# Nanobody mutations against ribonuclease VapC

The target is ribonuclease VapC from Pseudomonadota.

Target sequence: MYLIDTNIIIYHLANMPQAVYFLDNHRNQLAISTITVAEVLSFPMNDETLATMHRFLEDNFTWLDVSRDIVLKTAEIRRQKKTKTPDALIAATALQHGLILVSRNEKDFKHLPLKLINPMGN

Starting nanobody, numbered sequentially along the chain: QVQLQESGGGLVQAGGSLRLSCVASGRTLRYEIVVWFRQAPGKERKFVAAILGDRAYYAESVKGRFTISRDNAKNTVHLQMNSLKPEDTAVYYCHSVEPLSRVSYWGKGTQVTVSS

Predicted starting complex, target first:
Amino acid sequence: MYLIDTNIIIYHLANMPQAVYFLDNHRNQLAISTITVAEVLSFPMNDETLATMHRFLEDNFTWLDVSRDIVLKTAEIRRQKKTKTPDALIAATALQHGLILVSRNEKDFKHLPLKLINPMGN
Amino acid sequence: QVQLQESGGGLVQAGGSLRLSCVASGRTLRYEIVVWFRQAPGKERKFVAAILGDRAYYAESVKGRFTISRDNAKNTVHLQMNSLKPEDTAVYYCHSVEPLSRVSYWGKGTQVTVSS
């Protein structure tokens, strides 16, 4: 199962081929953090688009809540290296669930013992 | 008829700055994802930056040097390009995408040339 970072969701919504191909090829194996849900659904949208976006996230991803264990792991990550809390939460979620993190942001995760795929390349 | 028009390209010395603009007519960019791509001669079109709402995303090669921003009142997206390098030389294209419907539009491009 793959944990999809917010930037990959944005690239998919922008119809970028690498993101579209990756998500299409791994259907039913996709997860997102509820932090990513909050980020995506906070964009300015009319009511119809918001409802459609909400359904898209529900239909295509397993939602992973931020548990107490994830919060504690997030704090540990931030003590080891200066990392923004949303990024550390995503990394902690991947570590806690044993997931492959899918993100373009390789730089902030290179010191962590997690598997990373960047479908966009550099 | 929907049209995207890029402007602000030109010739600039290395280390200089340019500000590109993408103006839409016939459609609001307010709820759109707007992406800047660039294409050097003989090469594939490459991602530069994207904006959705107030969230911006950058290619690693431009992070810290380029800033994408939105002016909804003018129906315009900007790309501020600082610390320009010869490798930034390309035609820059504006691309807008309606989320989820995938209806999209391309501009015709604006040339950026960075001399050493």
């Amino acid at each position: 199962m793959y944990l999809i970072d917010t930037n990959i969701i944005i690239y998919h919504l922008a119809n970028m081929p690498q993101a579209v191909y990756f998500l299409d090829n791994h259907r039913n194996q996709l997860a997102i953090s509820t932090i990513t849900v909050a980020e995506v659904l906070s964009f300015p949208m009319n009511d119809e688009t918001l409802a459609t976006m909400h359904r898209f996230l529900e239909d295509n991803f397993t939602w992973l809540d931020v548990s107490r264990d994830i919060v504690l792991k997030t704090a540990e990550i931030r003590r080891q290296k200066k990392t923004k809390t949303p990024d550390a939460l995503i990394a902690a979620t991947a570590l806690q669930h044993g997931l492959i993190l899918v993100s373009r942001n390789e730089k902030d995760f290179k010191h962590l013992p997690l598997k990373l795929i960047n479908p966009m390349g550099n | 008829q929907v049209q995207l028009q890029e402007s602000g390209g030109g010739l600039v010395q290395a280390g200089g700055s340019l500000r590109l603009s993408c103006v839409a007519s016939g459609r609001t960019l307010r709820y759109e994802i707007v992406v800047w791509f660039r294409q050097a001669p003989g090469k594939e079109r490459k991602f530069v930056a994207a904006i959705l709402g107030d969230r911006a995303y950058y290619a690693e090669s431009v992070k810290g040097r380029f800033t994408i921003s939105r002016d909804n009142a003018k129906n315009t997206v900007h790309l501020q390009m600082n610390s320009l390098k010869p490798e930034d030389t390309a035609v820059y294209y504006c691309h807008s995408v309606e989320p989820l419907s995938r209806v999209s539009y391309w501009g015709k491009g604006t040339q950026v040339t960075v001399s050493s």

All structures and outcomes below reflect how a computer model sees the interface, and none comes from an experiment.

## Tyr31Trp

The starting nanobody is the first baseline. Tryptophan replaces its CDR1 residue Tyr31, which rests against Pro44 and Met45 in a target loop. The design ranks lower and is not carried forward. The model cannot place it with confidence, so its contacts are unknown. Aromatic rings often stack well on proline, but the fused rings of tryptophan may fit this loop less well than tyrosine does.

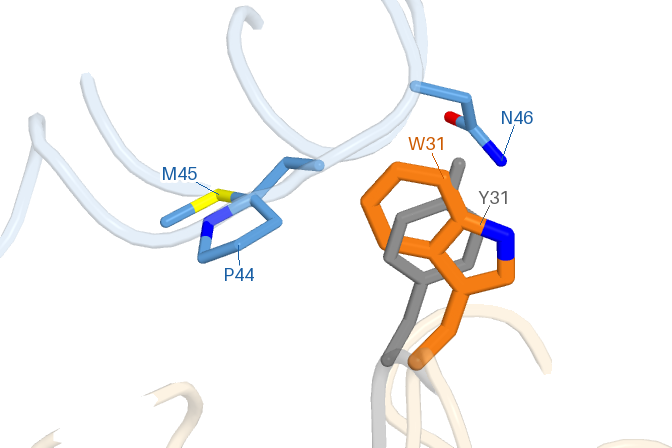
Tyr31Trp laid onto the baseline pose, with the old side chain in gray, the new one in orange and target residues Pro44, Met45 and Asn46 in blue. Here and below, any dashes link polar atoms that lie close in one sampled model; only those that persist from model to model count as bonds in the text.

## Leu100Phe

In CDR3, nanobody Leu100 sits against the target's helical residues Leu13, Thr52, Met53 and Phe56. With phenylalanine here, predicted binding is greatly improved, and this design becomes the baseline. Phe100 keeps the same partners, and its larger, flat ring probably fills this mostly nonpolar site more completely. The gain comes even though nanobody Arg102 loses its hydrogen bonds to target His12 and Asn15.

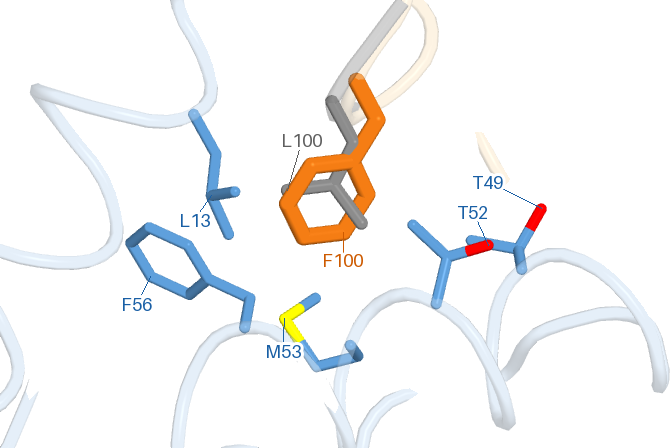
Leu100Phe with target Leu13, Thr49, Thr52, Met53 and Phe56.

## Ile33Met

This mutation changes CDR1 residue Ile33, which contacts Leu13 and Ala14 on a target helix. The calculation strongly disfavors it, and Ile33 is kept. No reliable pose emerges. Both side chains are hydrophobic, so shape is the likely issue: compact, branched isoleucine may sit against the helix better than long, flexible methionine.

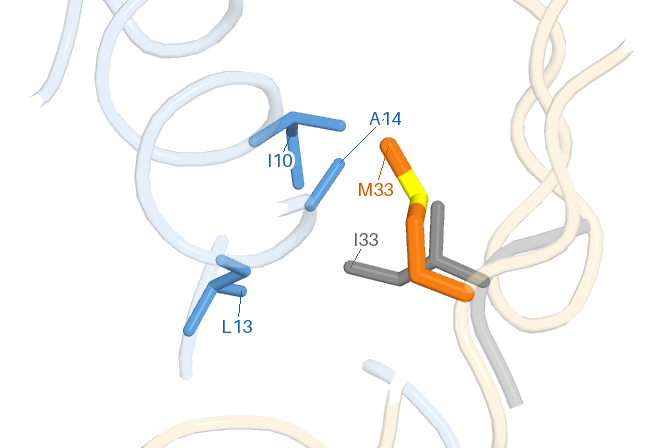
Ile33Met with target Ile10, Leu13 and Ala14.

## Tyr31His

Histidine takes the place of nanobody Tyr31, the contact with target Pro44 and Met45. The design is far less likely to bind, by the model, and the baseline stands. Its position on the target is uncertain. Histidine is aromatic but smaller and more polar, and may offer the loop too little nonpolar surface.

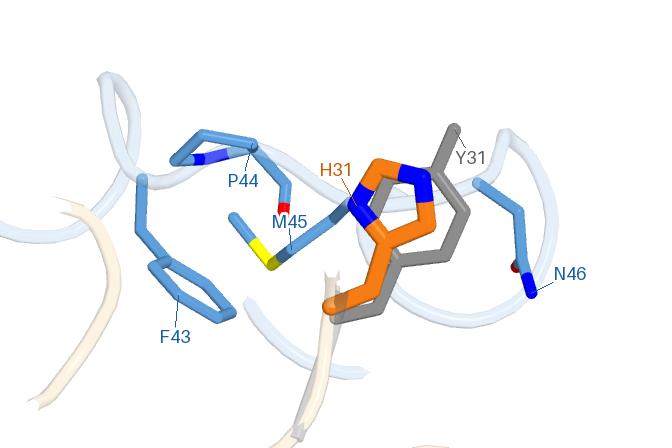
Tyr31His overlaid on the baseline pose beside target Phe43, Pro44, Met45 and Asn46.

## Pro99Thr

Nanobody Pro99, in CDR3, only grazes target Leu13 and Thr49. Changing it to threonine ranks far lower, so the proline stays. The model finds no dependable pose, and such light contacts do not explain so large a drop. Proline restricts the backbone and may hold CDR3 in a shape that presents the adjacent Phe100 to the target.

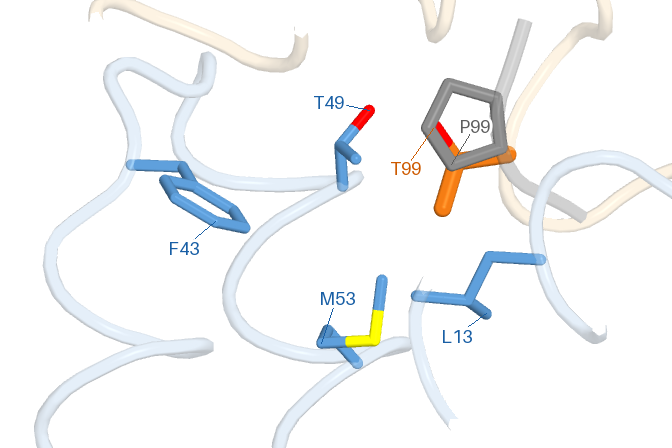
Pro99Thr with target Leu13, Phe43, Thr49 and Met53.

## Tyr31Ile

Here nanobody Tyr31, lying against target Pro44 and Met45, becomes isoleucine. Predicted binding is sharply reduced, and the mutation is dropped. The placement of the nanobody is unresolved. Isoleucine is nonpolar, but it branches near the backbone and probably cannot match the reach or flat face of tyrosine.

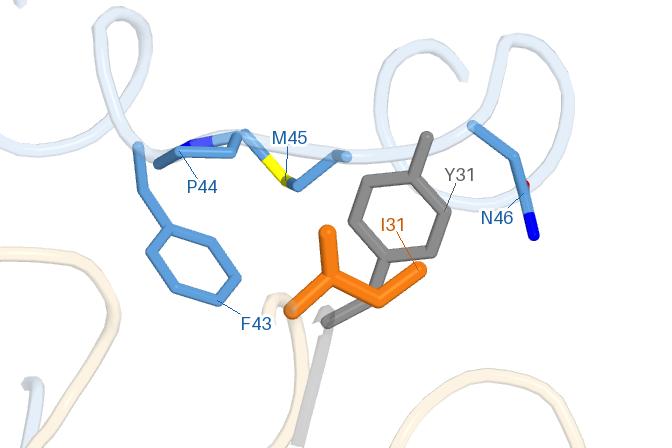
Tyr31Ile superimposed on the baseline pose near target Phe43, Pro44, Met45 and Asn46.

## Gly53Val

In CDR2, nanobody Gly53 makes marginal contact with target Pro44. Valine at this position is strongly disfavored by the calculation, leaving the baseline as it is. There is no trustworthy pose to inspect. A branched side chain may crowd the target loop, or CDR2 may need a backbone conformation that glycine adopts more easily.

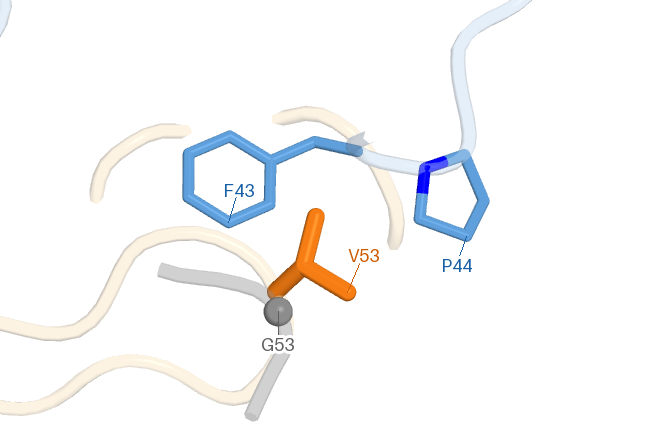
Gly53Val with target Phe43 and Pro44.

## Phe100Asn

Asparagine replaces nanobody Phe100, which is seated among target Leu13, Thr52, Met53 and Phe56. The design ranks far lower and is set aside. The model settles on no firm arrangement. A short, polar amide would probably leave much of the site empty and give up water contacts with little in return.

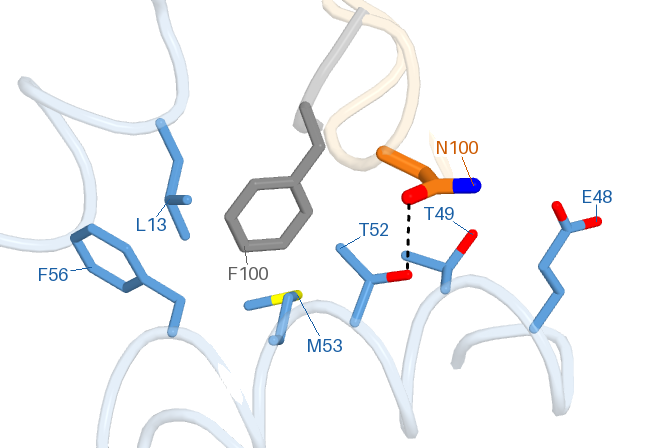
Phe100Asn with target Leu13, Thr52, Met53, Phe56 and neighboring residues.

## Phe100Tyr

This mutation adds a hydroxyl to the nanobody ring that contacts target Leu13, Thr52, Met53 and Phe56. By the model, the design is much less likely to bind, and Phe100 is retained. The predicted pose is unreliable. The site may lack either room for the hydroxyl or a hydrogen-bonding partner positioned to meet it.

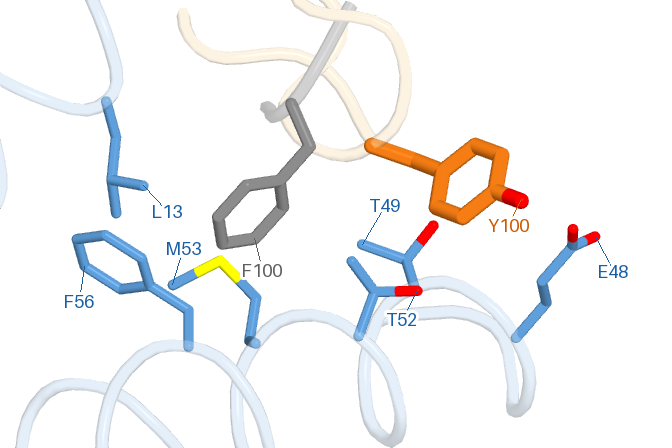
Phe100Tyr with target Leu13, Thr52, Met53, Phe56 and nearby residues.

## Val97Tyr

Nanobody Val97, in CDR3, lies against target Ala14. With tyrosine in its place, predicted binding is greatly reduced, so valine stays. The nanobody adopts a different pose, in which Tyr97 contacts target Phe43. The large ring probably does not fit next to Ala14, and the new aromatic contact does not appear to make up for the rearrangement.

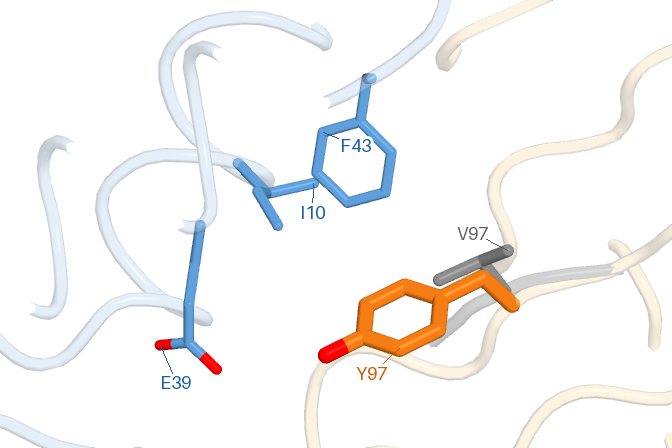
Val97Tyr with the baseline nanobody laid onto the new pose, beside target Ile10, Glu39 and Phe43.

## Tyr31Thr

Threonine is substituted for nanobody Tyr31 at its contact with target Pro44 and Met45. The calculation heavily disfavors this design, and it is not kept. No well-defined complex is predicted. Threonine retains a hydroxyl, but on a side chain that is probably too short to cover the loop.

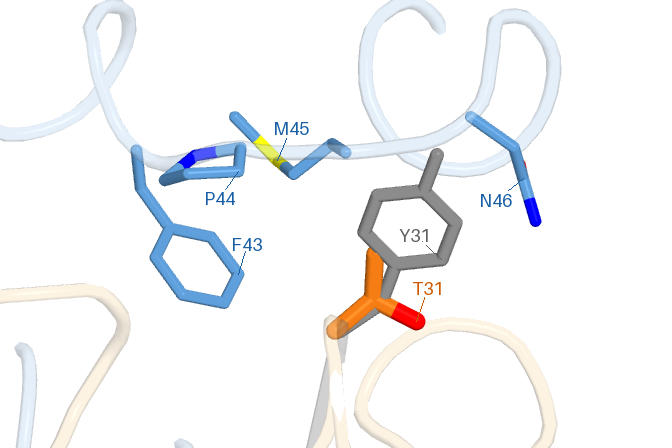
Tyr31Thr placed on the baseline pose next to target Phe43, Pro44, Met45 and Asn46.

## Tyr31Leu

Leucine now replaces nanobody Tyr31 against target Pro44 and Met45. The design ranks far below the baseline, which keeps its tyrosine. The pose is again uncertain. Taken with the other mutations here, this suggests that neither hydrophobicity nor aromaticity is enough, and that the loop suits the particular size and shape of tyrosine.

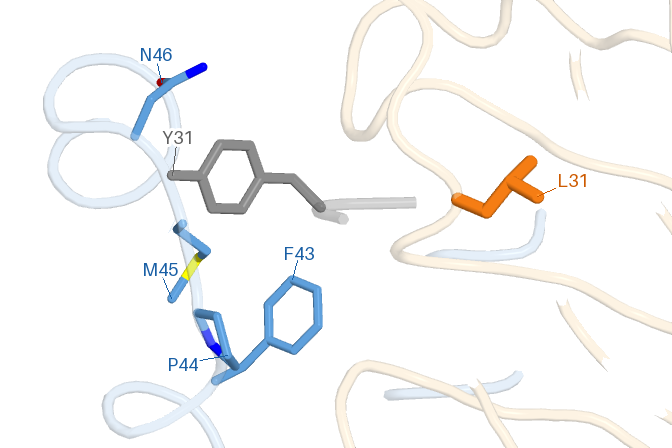
Tyr31Leu laid onto the baseline pose with target Phe43, Pro44, Met45 and Asn46.

## Phe100Trp

Nanobody Phe100, in contact with target Leu13, Thr52, Met53 and Phe56, is enlarged to tryptophan. Predicted binding is much reduced, and the baseline holds. The model gives no convincing placement. Although the site favors phenylalanine over leucine, tryptophan probably exceeds the available space.

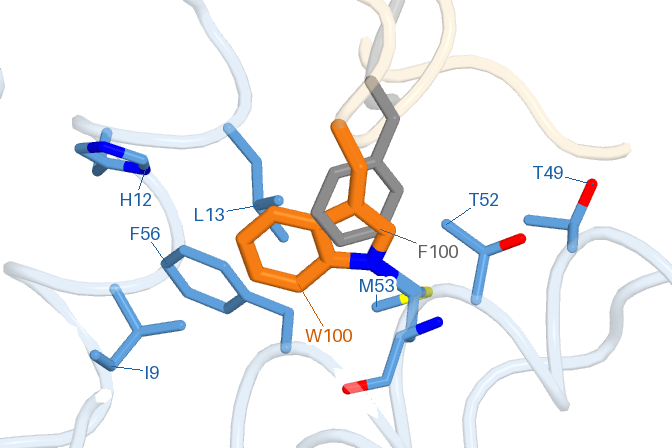
Phe100Trp with target His12, Leu13, Thr52, Met53, Phe56 and surrounding residues.

## Phe100Ile

Isoleucine replaces the nanobody's Phe100 ring at target Leu13, Thr52, Met53 and Phe56. The model rates this design far less likely to bind, and it is discarded. It has no reliable pose, whereas its isomer leucine does make these contacts in the starting nanobody. Branching close to the backbone may keep isoleucine from reaching into the site.

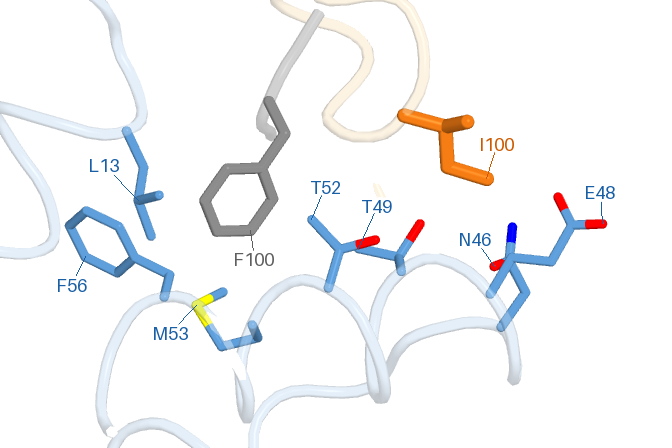
Phe100Ile overlaid on the baseline pose with target Leu13, Thr52, Met53, Phe56 and their neighbors.

## Leu52Phe

In the baseline, CDR2 residue Leu52 contacts target Ile10, on a helix, and Phe43, in a loop. Phenylalanine here is strongly favored by the calculation, and the design becomes the new baseline, carrying Leu52Phe + Leu100Phe. Nanobody Phe52 keeps both partners. Its ring likely covers more of this hydrophobic patch and may add an aromatic interaction with target Phe43.

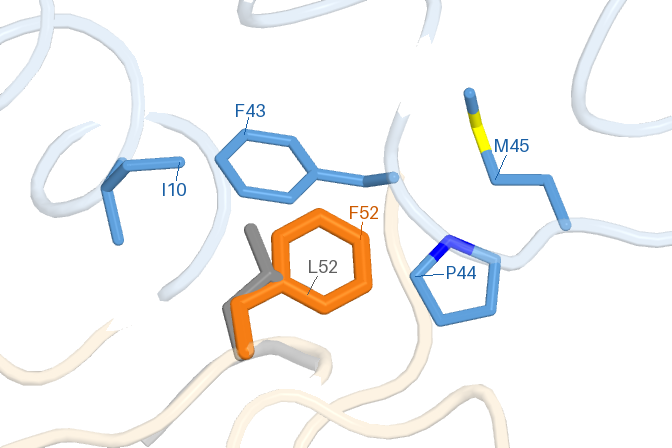
Leu52Phe with target Ile10, Phe43, Pro44 and Met45.

## Pro99Trp

Tryptophan replaces nanobody Pro99, which at this stage brushes target Leu13, Thr49 and Met53. The design ranks far lower, and the proline is retained.

Trp99 packs more fully against those same residues. Elsewhere, nanobody Phe37 gains contact with target Met16, and nanobody Arg102 and Ser104 form hydrogen bonds to target His12 and Asn15, respectively. Nanobody Glu60 loses its packing against target Lys107. These mostly added contacts do not account for the drop. As with threonine, the cost may lie in removing proline's constraint on CDR3.

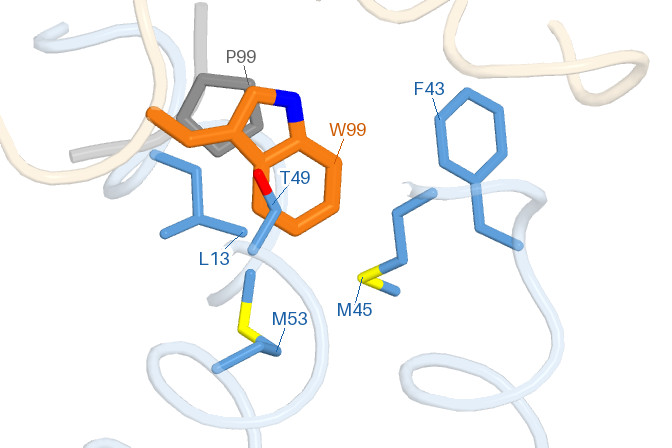
Pro99Trp with target Leu13, Phe43, Met45, Thr49 and Met53.

## Tyr57Pro

Nanobody Tyr57, in CDR2, lies along a target helix at Asn7, Ile10 and Tyr11. With proline here, predicted binding is improved, and the mutation is carried forward.

Pro57 keeps contact with target Asn7 and Tyr11 but gives up Ile10. Nearby, nanobody Arg55 now packs against target Thr6 and Ile10 and gains a salt bridge to Asp87. It no longer packs against target Glu39, although it forms a salt bridge with that residue. Removing the bulky ring probably lets the arginine settle between the acidic side chains, and proline may also stiffen the backbone.

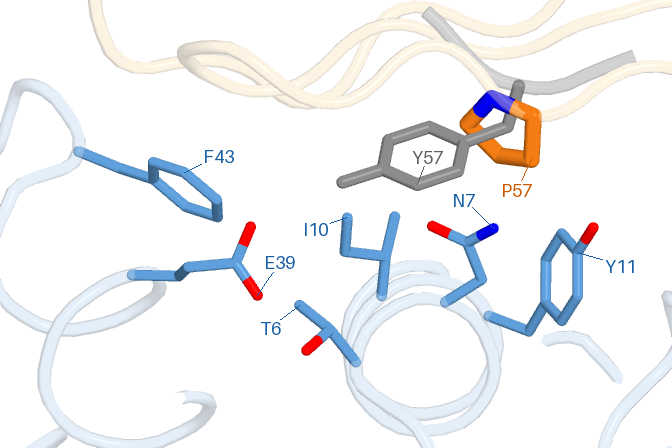
Tyr57Pro with target Thr6, Asn7, Ile10, Tyr11, Glu39 and Phe43.

## Leu52Phe + Tyr57Pro + Leu100Phe

The best design overall combines these mutations. It ranks far higher than the starting nanobody, and the model is confident in its interface.

Final sequence: QVQLQESGGGLVQAGGSLRLSCVASGRTLRYEIVVWFRQAPGKERKFVAAIFGDRAPYAESVKGRFTISRDNAKNTVHLQMNSLKPEDTAVYYCHSVEPFSRVSYWGKGTQVTVSS

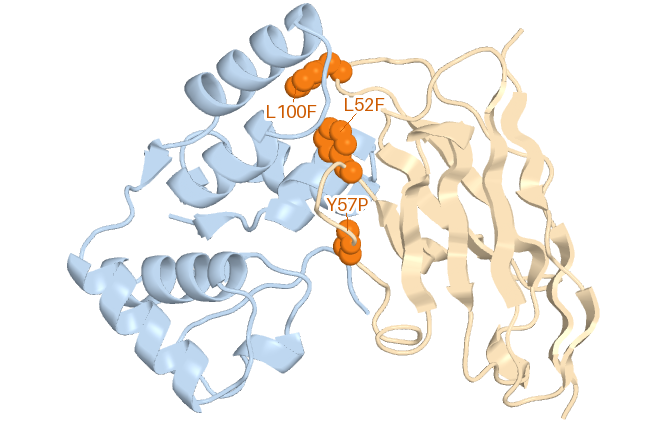
The whole final complex, with the target in pale blue, the nanobody in pale orange and the side chains that differ from the start as orange spheres.

## What the predictions favor against VapC

The predictions favor closely fitted phenylalanines at two hydrophobic sites. Nanobody Phe100 occupies the site formed by target Leu13, Thr52, Met53 and Phe56. Leucine serves less well there, and asparagine, tyrosine, tryptophan and isoleucine all rank far below phenylalanine. Nanobody Phe52 covers target Ile10 and Phe43, and in the final design also reaches Met53.

Around these rings, the model prefers nanobody Tyr31 against target Pro44 and Met45 over every replacement tried. It favors compact, branched side chains on the helix carrying target Leu13 and Ala14, supplied by nanobody Ile33 and Val97. Nanobody Gly53 and Pro99 are also best kept, possibly for their effects on loop shape.

At target Asn7 and Tyr11, proline is favored over tyrosine at nanobody position 57, apparently because it leaves room for nanobody Arg55 to pair with target Glu39 and Asp87. The framework also takes part: nanobody Phe47 contacts target Tyr11, Met16 and Arg104, Glu60 forms a salt bridge with target Lys107, and Lys63 hydrogen-bonds to target Asn105. Neither these framework residues nor Arg55 is mutated here, so their importance is inferred from contacts alone.

The calculations argue against polar groups at nanobody position 100, longer or bulkier side chains at positions 33, 53 and 97, and trading Pro99 for extra contacts. Added size is favored only where the target appears to have nonpolar space to fill.